Target, a DUF4468 domain-containing protein from a Marinimicrobia bacterium: MRLIFILIFNSTVFLCAQGKWYLGNLKGVDELSIHIEIDSLQDKLWANRIMNYVELSLGQTKIRIDKEIPIPRLAVEIFIIDNNIDEVSSFMINYCLYNYALPDREYIKSVEDTLITKKFRIHKVYEKEILGQSTSASLHLDIEEAIIEHTSNFVEQWFRDNPFKQF

Starting binder, a nanobody (VHH): QVQLQESGGGLVQPGGSLRLSCAASGTDIRLHDMGWYRQAPGKERELVASIFFTGNTVYAESVEGRFTISRDNVKNTLYLQMNSLKPEDTAMYYCRDEWTESWGQGTQVTVSS

Modelled complex:
Amino acid sequence: MRLIFILIFNSTVFLCAQGKWYLGNLKGVDELSIHIEIDSLQDKLWANRIMNYVELSLGQTKIRIDKEIPIPRLAVEIFIIDNNIDEVSSFMINYCLYNYALPDREYIKSVEDTLITKKFRIHKVYEKEILGQSTSASLHLDIEEAIIEHTSNFVEQWFRDNPFKQF
Amino acid sequence: QVQLQESGGGLVQPGGSLRLSCAASGTDIRLHDMGWYRQAPGKERELVASIFFTGNTVYAESVEGRFTISRDNVKNTLYLQMNSLKPEDTAMYYCRDEWTESWGQGTQVTVSS
């Protein structure tokens, strides 16, 4: 008997993508920045390569990639767990779009009396999780392919949510 | 204009603890990846801990388990809790906003008997 450690990162329960009344969660996303987060401090070249793949895939859309805005932000969070047994690594990728909650007009009118704009909540309005295992030799390629596939899925939903921007 | 002001450094005996603060103004650090760096005399500045805007954290191996990075979004302040301090932790500690690429002036931490 072997102890199989299944590391399941639970998604935080969010209101996005729940049932029909959450359709269009990418509607009006005309610009975004891209953030690649790897649970290692030393993989900047790989993060840049992943960034480039995501940018190329988004090129099918009219979304403007703006590196100077913090929100909306498309975040690709990569977690790698080395088993150190049989040279197999487990990975989890969290593919998320973060955006502000739109404030009520009445809350906006009260901004001068309080610092309410500093209390904007950031929400995950799109989230997909990917779990996988790879050998050390194929780990980066497998993660890159998963990210490219999920960016294609993001693009498909963006077109569904923005049908009039295809013209 | 972004300003980062560190505080909380000082002289401490080995095994002691310190909590560093980095008060930010001119920016909302809730939206940014933030980091603590340190530089010992004659050494290159090295990253000690990062906190991503998502809340995920990463630590240098030399401090993992002993140091904790956190932030208070209401006070717009980044923290580094340093426990079980060792003489090799002696350095000038700097706060950095990774989005704006801004640095603080630093706060000295000295660990000696």

The site on the target comprised a strand carrying Ser33, His35 and Glu37, the loop after it (Ile38 to Gln42), another loop (Lys67 to Ile71), and nearby strand residues including Arg73, Glu77, Phe79, Tyr98 and Ile122. Numbering is sequential along each chain and follows no antibody scheme. All structures and effects on binding described here were predicted by a model, and none was measured in the laboratory. Each mutant was made from, and compared with, the best design so far, called the template.

The first mutant changed phenylalanine 52 to tyrosine and phenylalanine 53 to tryptophan, both in CDR2. The starting nanobody had no reliable placement on the target, so neither phenylalanine had assignable contacts. Predicted binding was reduced. The mutant could not be placed either, leaving no structural explanation.

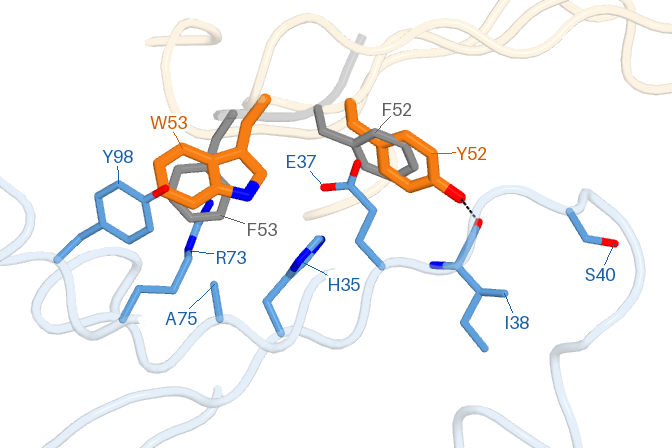
Phenylalanine 52 to tyrosine and phenylalanine 53 to tryptophan, with old side chains gray, new ones orange, and target residues, including His35, Glu37, Arg73 and Tyr98, blue. The close-ups each come from a single predicted structure, whose polar contacts are dashed; the text counts only contacts that most of the models share.

Phenylalanine 52 to isoleucine was paired with tryptophan 99 to valine in CDR3, again with no known contacts beforehand. This mutant scored below the template. Its position remained uncertain, and the effects of removing the two aromatic rings could not be separated.

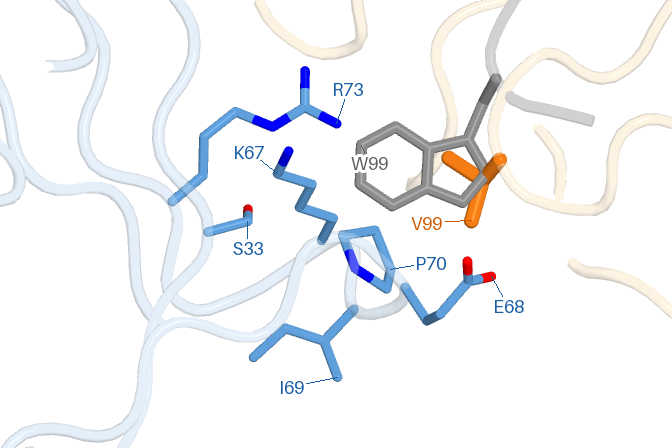
Tryptophan 99 to valine, with target Ser33, Lys67 to Pro70, and Arg73.

Tyrosine 59 to asparagine altered another CDR2 residue without an established partner. Predicted binding was essentially unchanged, and the template stayed. Asn59 only grazed target Leu41.

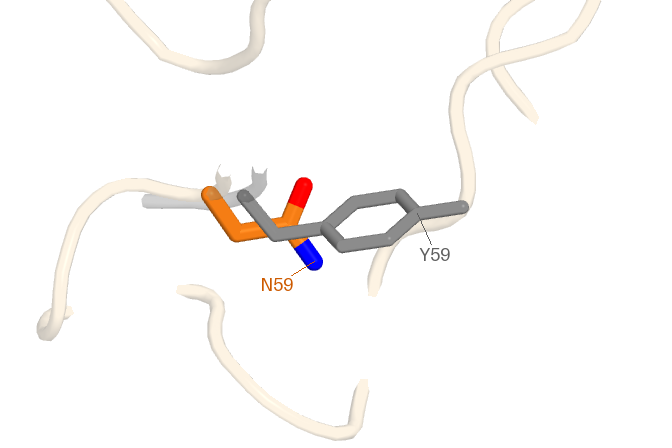
Tyrosine 59 to asparagine, with no target residue near enough to draw.

Serine 50 to threonine added a methyl group to a CDR2 residue whose contacts were likewise undefined. The predicted effect was positive, and this mutant became the template. The nanobody now had a definable interface, yet Thr50 made no consistent contact with the target. Its branched side chain, which favors strands, may have steadied the base of CDR2.

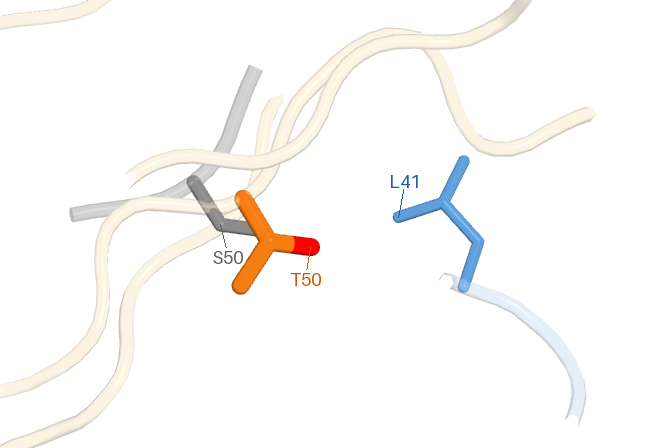
Serine 50 to threonine, with target Leu41.

Asparagine 56 to leucine replaced a CDR2 residue that hydrogen-bonded to target Glu37 and Glu77 and rested against Phe79. The modelled interaction got much weaker, and the nanobody lost its defined placement. Leucine's side chain cannot form hydrogen bonds, so it probably left the acidic groups without a polar partner.

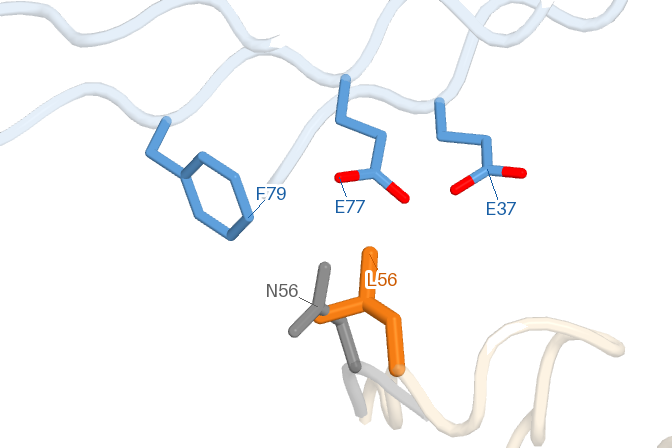
Asparagine 56 to leucine, with target Glu37, Glu77 and Phe79.

The next mutant combined asparagine 56 to arginine with phenylalanine 52 to tyrosine. Asn56 had the contacts just described, and Phe52 lay against target Glu37. Predicted binding improved, and both mutations were carried forward. Arg56 formed salt bridges with target Glu37 and Asp39, hydrogen-bonded to the Ile78 backbone and still touched Phe79. Tyr52 stayed against target Glu37 and added a hydrogen bond to the Ile38 backbone.

Elsewhere, binder Trp99 reached target Ser33, while binder Leu31 and Thr54 lost contact with target Ile71 and Glu77 respectively, and binder Asp33 came near the like-charged target Glu37. The new polar bonds plausibly outweighed these costs, though neither mutation could be credited alone.

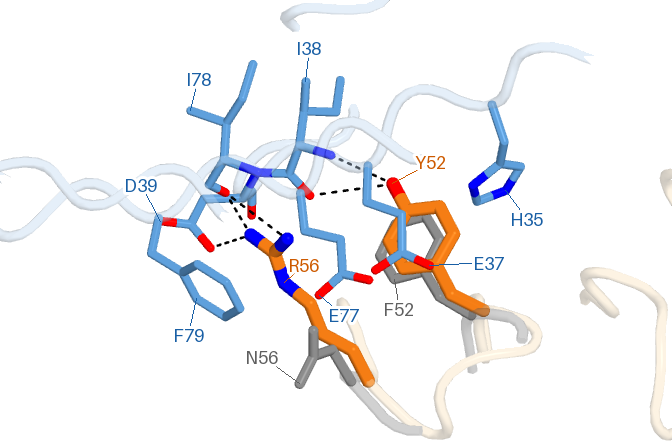
Asparagine 56 to arginine and phenylalanine 52 to tyrosine, with target Glu37 to Asp39 and Glu77 to Phe79.

Tyrosine 52 to leucine came with phenylalanine 53 to aspartate. Tyr52 had engaged target Glu37 and Ile38, and Phe53 had sat against target His35, Arg73 and Tyr98. The mutant scored far below the template and could not be positioned reliably. Lost aromatic packing and the missing hydroxyl were likely causes, in unknown proportions.

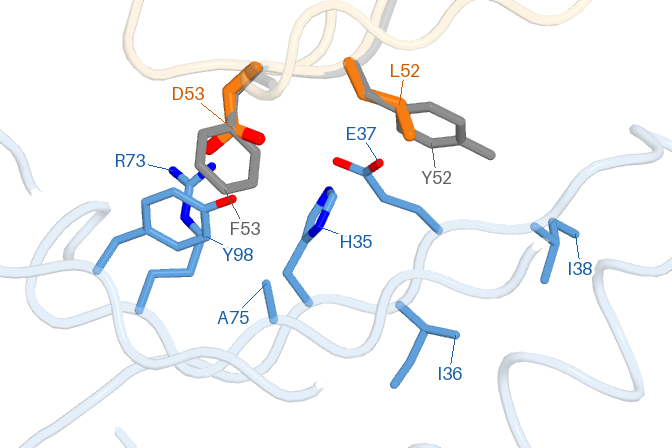
Tyrosine 52 to leucine and phenylalanine 53 to aspartate, overlaid on the template's pose, with target His35, Glu37, Ile38, Arg73 and Tyr98.

Phenylalanine 53 to proline was combined with valine 58 to isoleucine. Phe53 had those same partners, while Val58, further along CDR2, touched target Asp39, Ser40 and Leu41. The predicted effect was strongly negative, with no dependable pose. Proline removed the aromatic ring and may have distorted the loop, but the bulkier isoleucine could also have contributed.

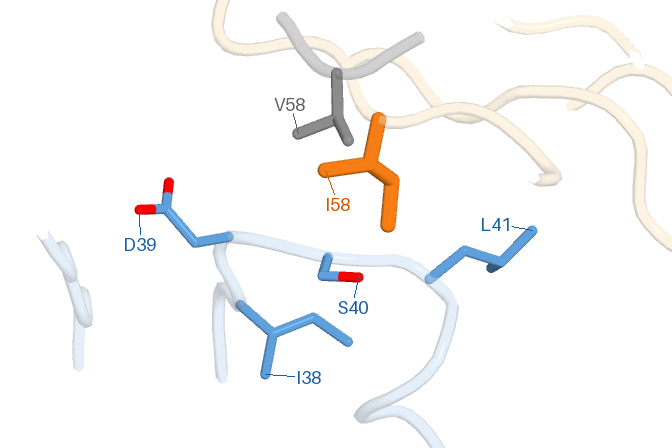
Valine 58 to isoleucine, with target Ile38 to Leu41.

Valine 58 to proline, on its own, changed the residue lying along target Asp39 to Leu41. It scored about level with the template and was not kept. Pro58 touched only target Leu41, suggesting that this template tolerated a smaller footprint there.

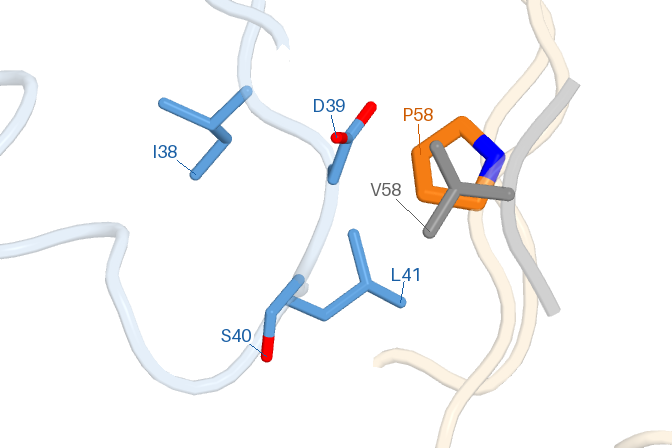
Valine 58 to proline, with target Ile38 to Leu41.

In CDR3, glutamate 98 to aspartate accompanied tryptophan 99 to arginine. Glu98 had no regular partner, whereas Trp99 lay against target Ser33, Ile69, Pro70 and Arg73. The modelled interaction got weaker. Asp98 made no stable contact either. Arg99 hydrogen-bonded to the backbone of target Lys67 and Ile69, and binder Arg56 gained contacts with target Glu37 and Ile38. However, Arg99 also brought a positive charge close to target Arg73, and repulsion may have outweighed the gains.

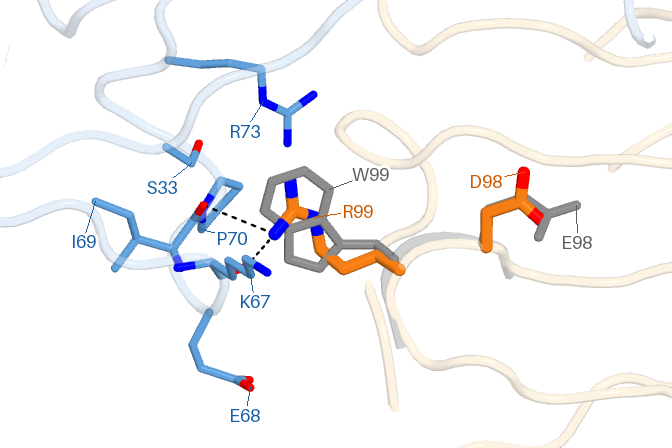
Glutamate 98 to aspartate and tryptophan 99 to arginine, with target Ser33, Lys67 to Pro70, and Arg73.

Another mutant changed tryptophan 99 to glutamine and, in CDR1, arginine 30 to glutamate. Trp99 covered the same patch around target Pro70, and Arg30 had no lasting contact. The pair scored above the template and was adopted. Gln99 hydrogen-bonded to the backbone of target Lys67 and Ile69 and leaned on Pro70, while Glu30 found no steady partner. Binder Asp33 gained a salt bridge with target Arg73, binder His32 met target Pro70, and binder Tyr37 hydrogen-bonded to target Lys44, although binder Phe53 left target His35.

Glutamine probably helped by making the same backbone bonds as arginine without repelling target Arg73. The charge reversal at binder position 30 could also have acted at a distance.

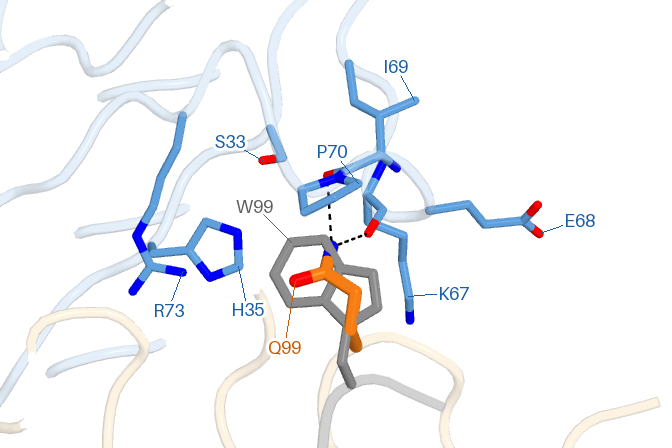
Tryptophan 99 to glutamine, with target Ser33, His35, Lys67 to Pro70, and Arg73.

Tyrosine 52 to glutamine exchanged the residue that lay on target Glu37 and bonded to the Ile38 backbone. Predicted binding was sharply reduced, and the pose became uncertain. Glutamine can also donate a hydrogen bond, so the broad, rigid ring seemed to matter.

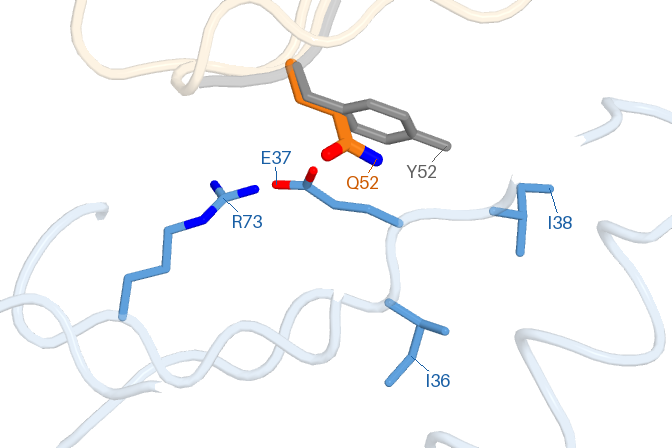
Tyrosine 52 to glutamine, overlaid on the template's pose, with target Ile36 to Ile38 and Arg73.

Leucine 31 to phenylalanine enlarged a CDR1 side chain that touched target Pro70 and Ile122. The predicted effect was negative. Phe31 had the same partners, so the contacts did not explain the result, though leucine's shape may have fitted better.

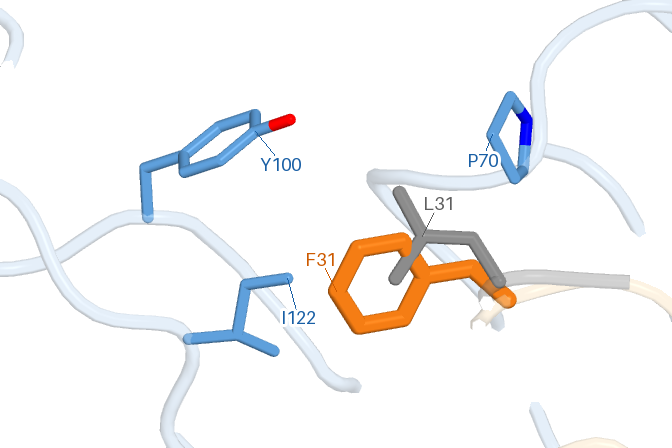
Leucine 31 to phenylalanine, with target Pro70, Tyr100 and Ile122.

Tyrosine 59 to arginine put a charge where the tyrosine only brushed target Leu41. The modelled interaction was about as strong as before, and the template was retained. Arg59 was equally peripheral, while binder Gln99 picked up target Glu68 and binder Tyr37 lost its bond to target Lys44. As with asparagine earlier, the side chain at position 59 appeared to matter little.

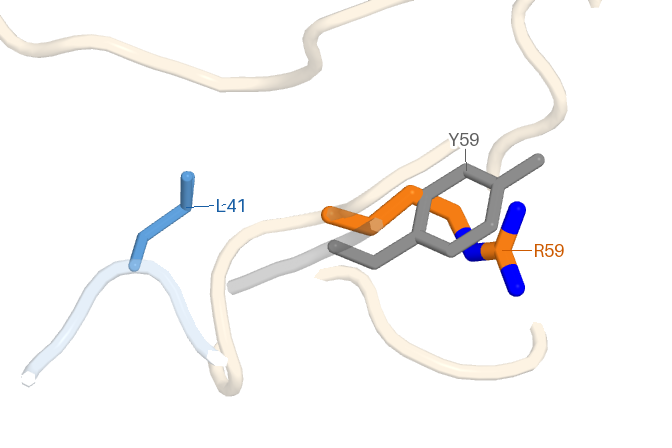
Tyrosine 59 to arginine, with target Leu41.

Valine 58 to proline was then made in the template carrying Glu30 and Gln99, where Val58 touched target Ser40 and Leu41. Predicted binding was greatly improved, and the mutation was kept. Pro58 lay along target Asp39, Ser40 and Leu41, binder Tyr59 formed a backbone-to-backbone hydrogen bond with target Leu41, and Glu61 in the binder's framework reached target Gln42. Hydrogen bonds from binder Tyr37 to target Lys44 and from binder Arg56 to the target Ile38 backbone were lost.

Proline may have held the neighboring backbone in a shape suited to pairing with the target loop. Because the same mutation had been neutral earlier, its benefit apparently depended on Glu30, Gln99 or both.

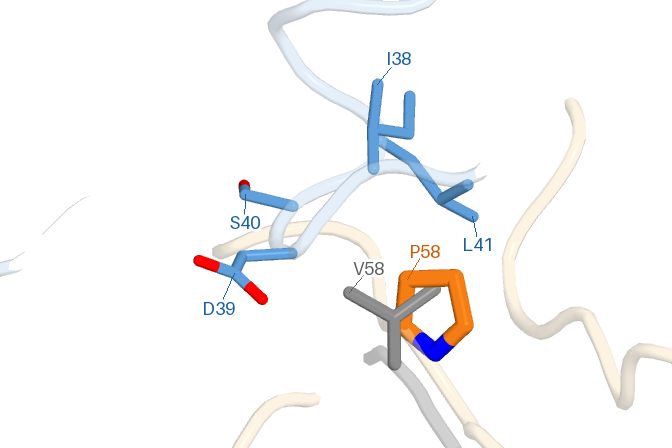
Valine 58 to proline, with target Ile38, Asp39, Ser40 and Leu41.

That mutant was the best design overall, scoring far above the start with a confidently predicted interface. It carried arginine 30 to glutamate, serine 50 to threonine, phenylalanine 52 to tyrosine, asparagine 56 to arginine, valine 58 to proline and tryptophan 99 to glutamine.

Final sequence: QVQLQESGGGLVQPGGSLRLSCAASGTDIELHDMGWYRQAPGKERELVATIYFTGRTPYAESVEGRFTISRDNVKNTLYLQMNSLKPEDTAMYYCRDEQTESWGQGTQVTVSS

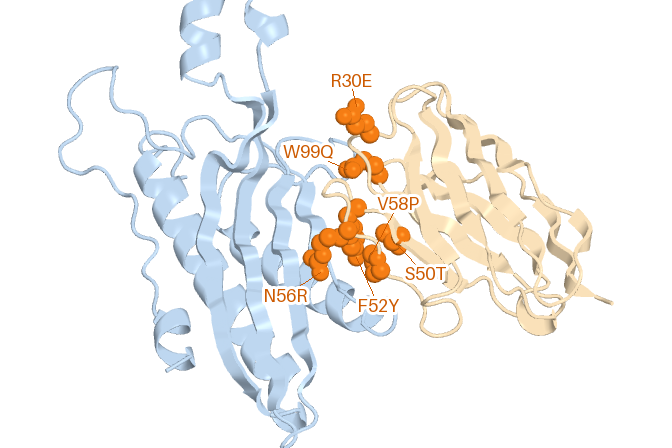
The final complex, with the target pale blue, the binder pale orange, and side chains that differ from the start as orange spheres.

The predictions favored an interface carried mainly by CDR2. Its preferred form had tyrosine at 52 over target Glu37, phenylalanine at 53 against target Arg73 and Tyr98, and a hydrogen-bond donor at 56, with arginine matching target Glu37 and Asp39. Threonine at 50 seemed to help indirectly, and proline at 58 paid off only after the mutations at 30 and 99. Position 59 bonded through its backbone and had tolerated different side chains. In the other loops, the models favored leucine at 31 against target Pro70 and Ile122, and neutral glutamine at 99, tested alongside Glu30, for bonding to the target backbone while binder Asp33 paired with target Arg73.

The predictions argued against leucine at binder position 56, a larger ring at 31 and loss of the aromatic ring at 52. On the less direct evidence of paired mutations, they also disfavored replacing binder Phe53 or placing a positive charge at 99 beside target Arg73.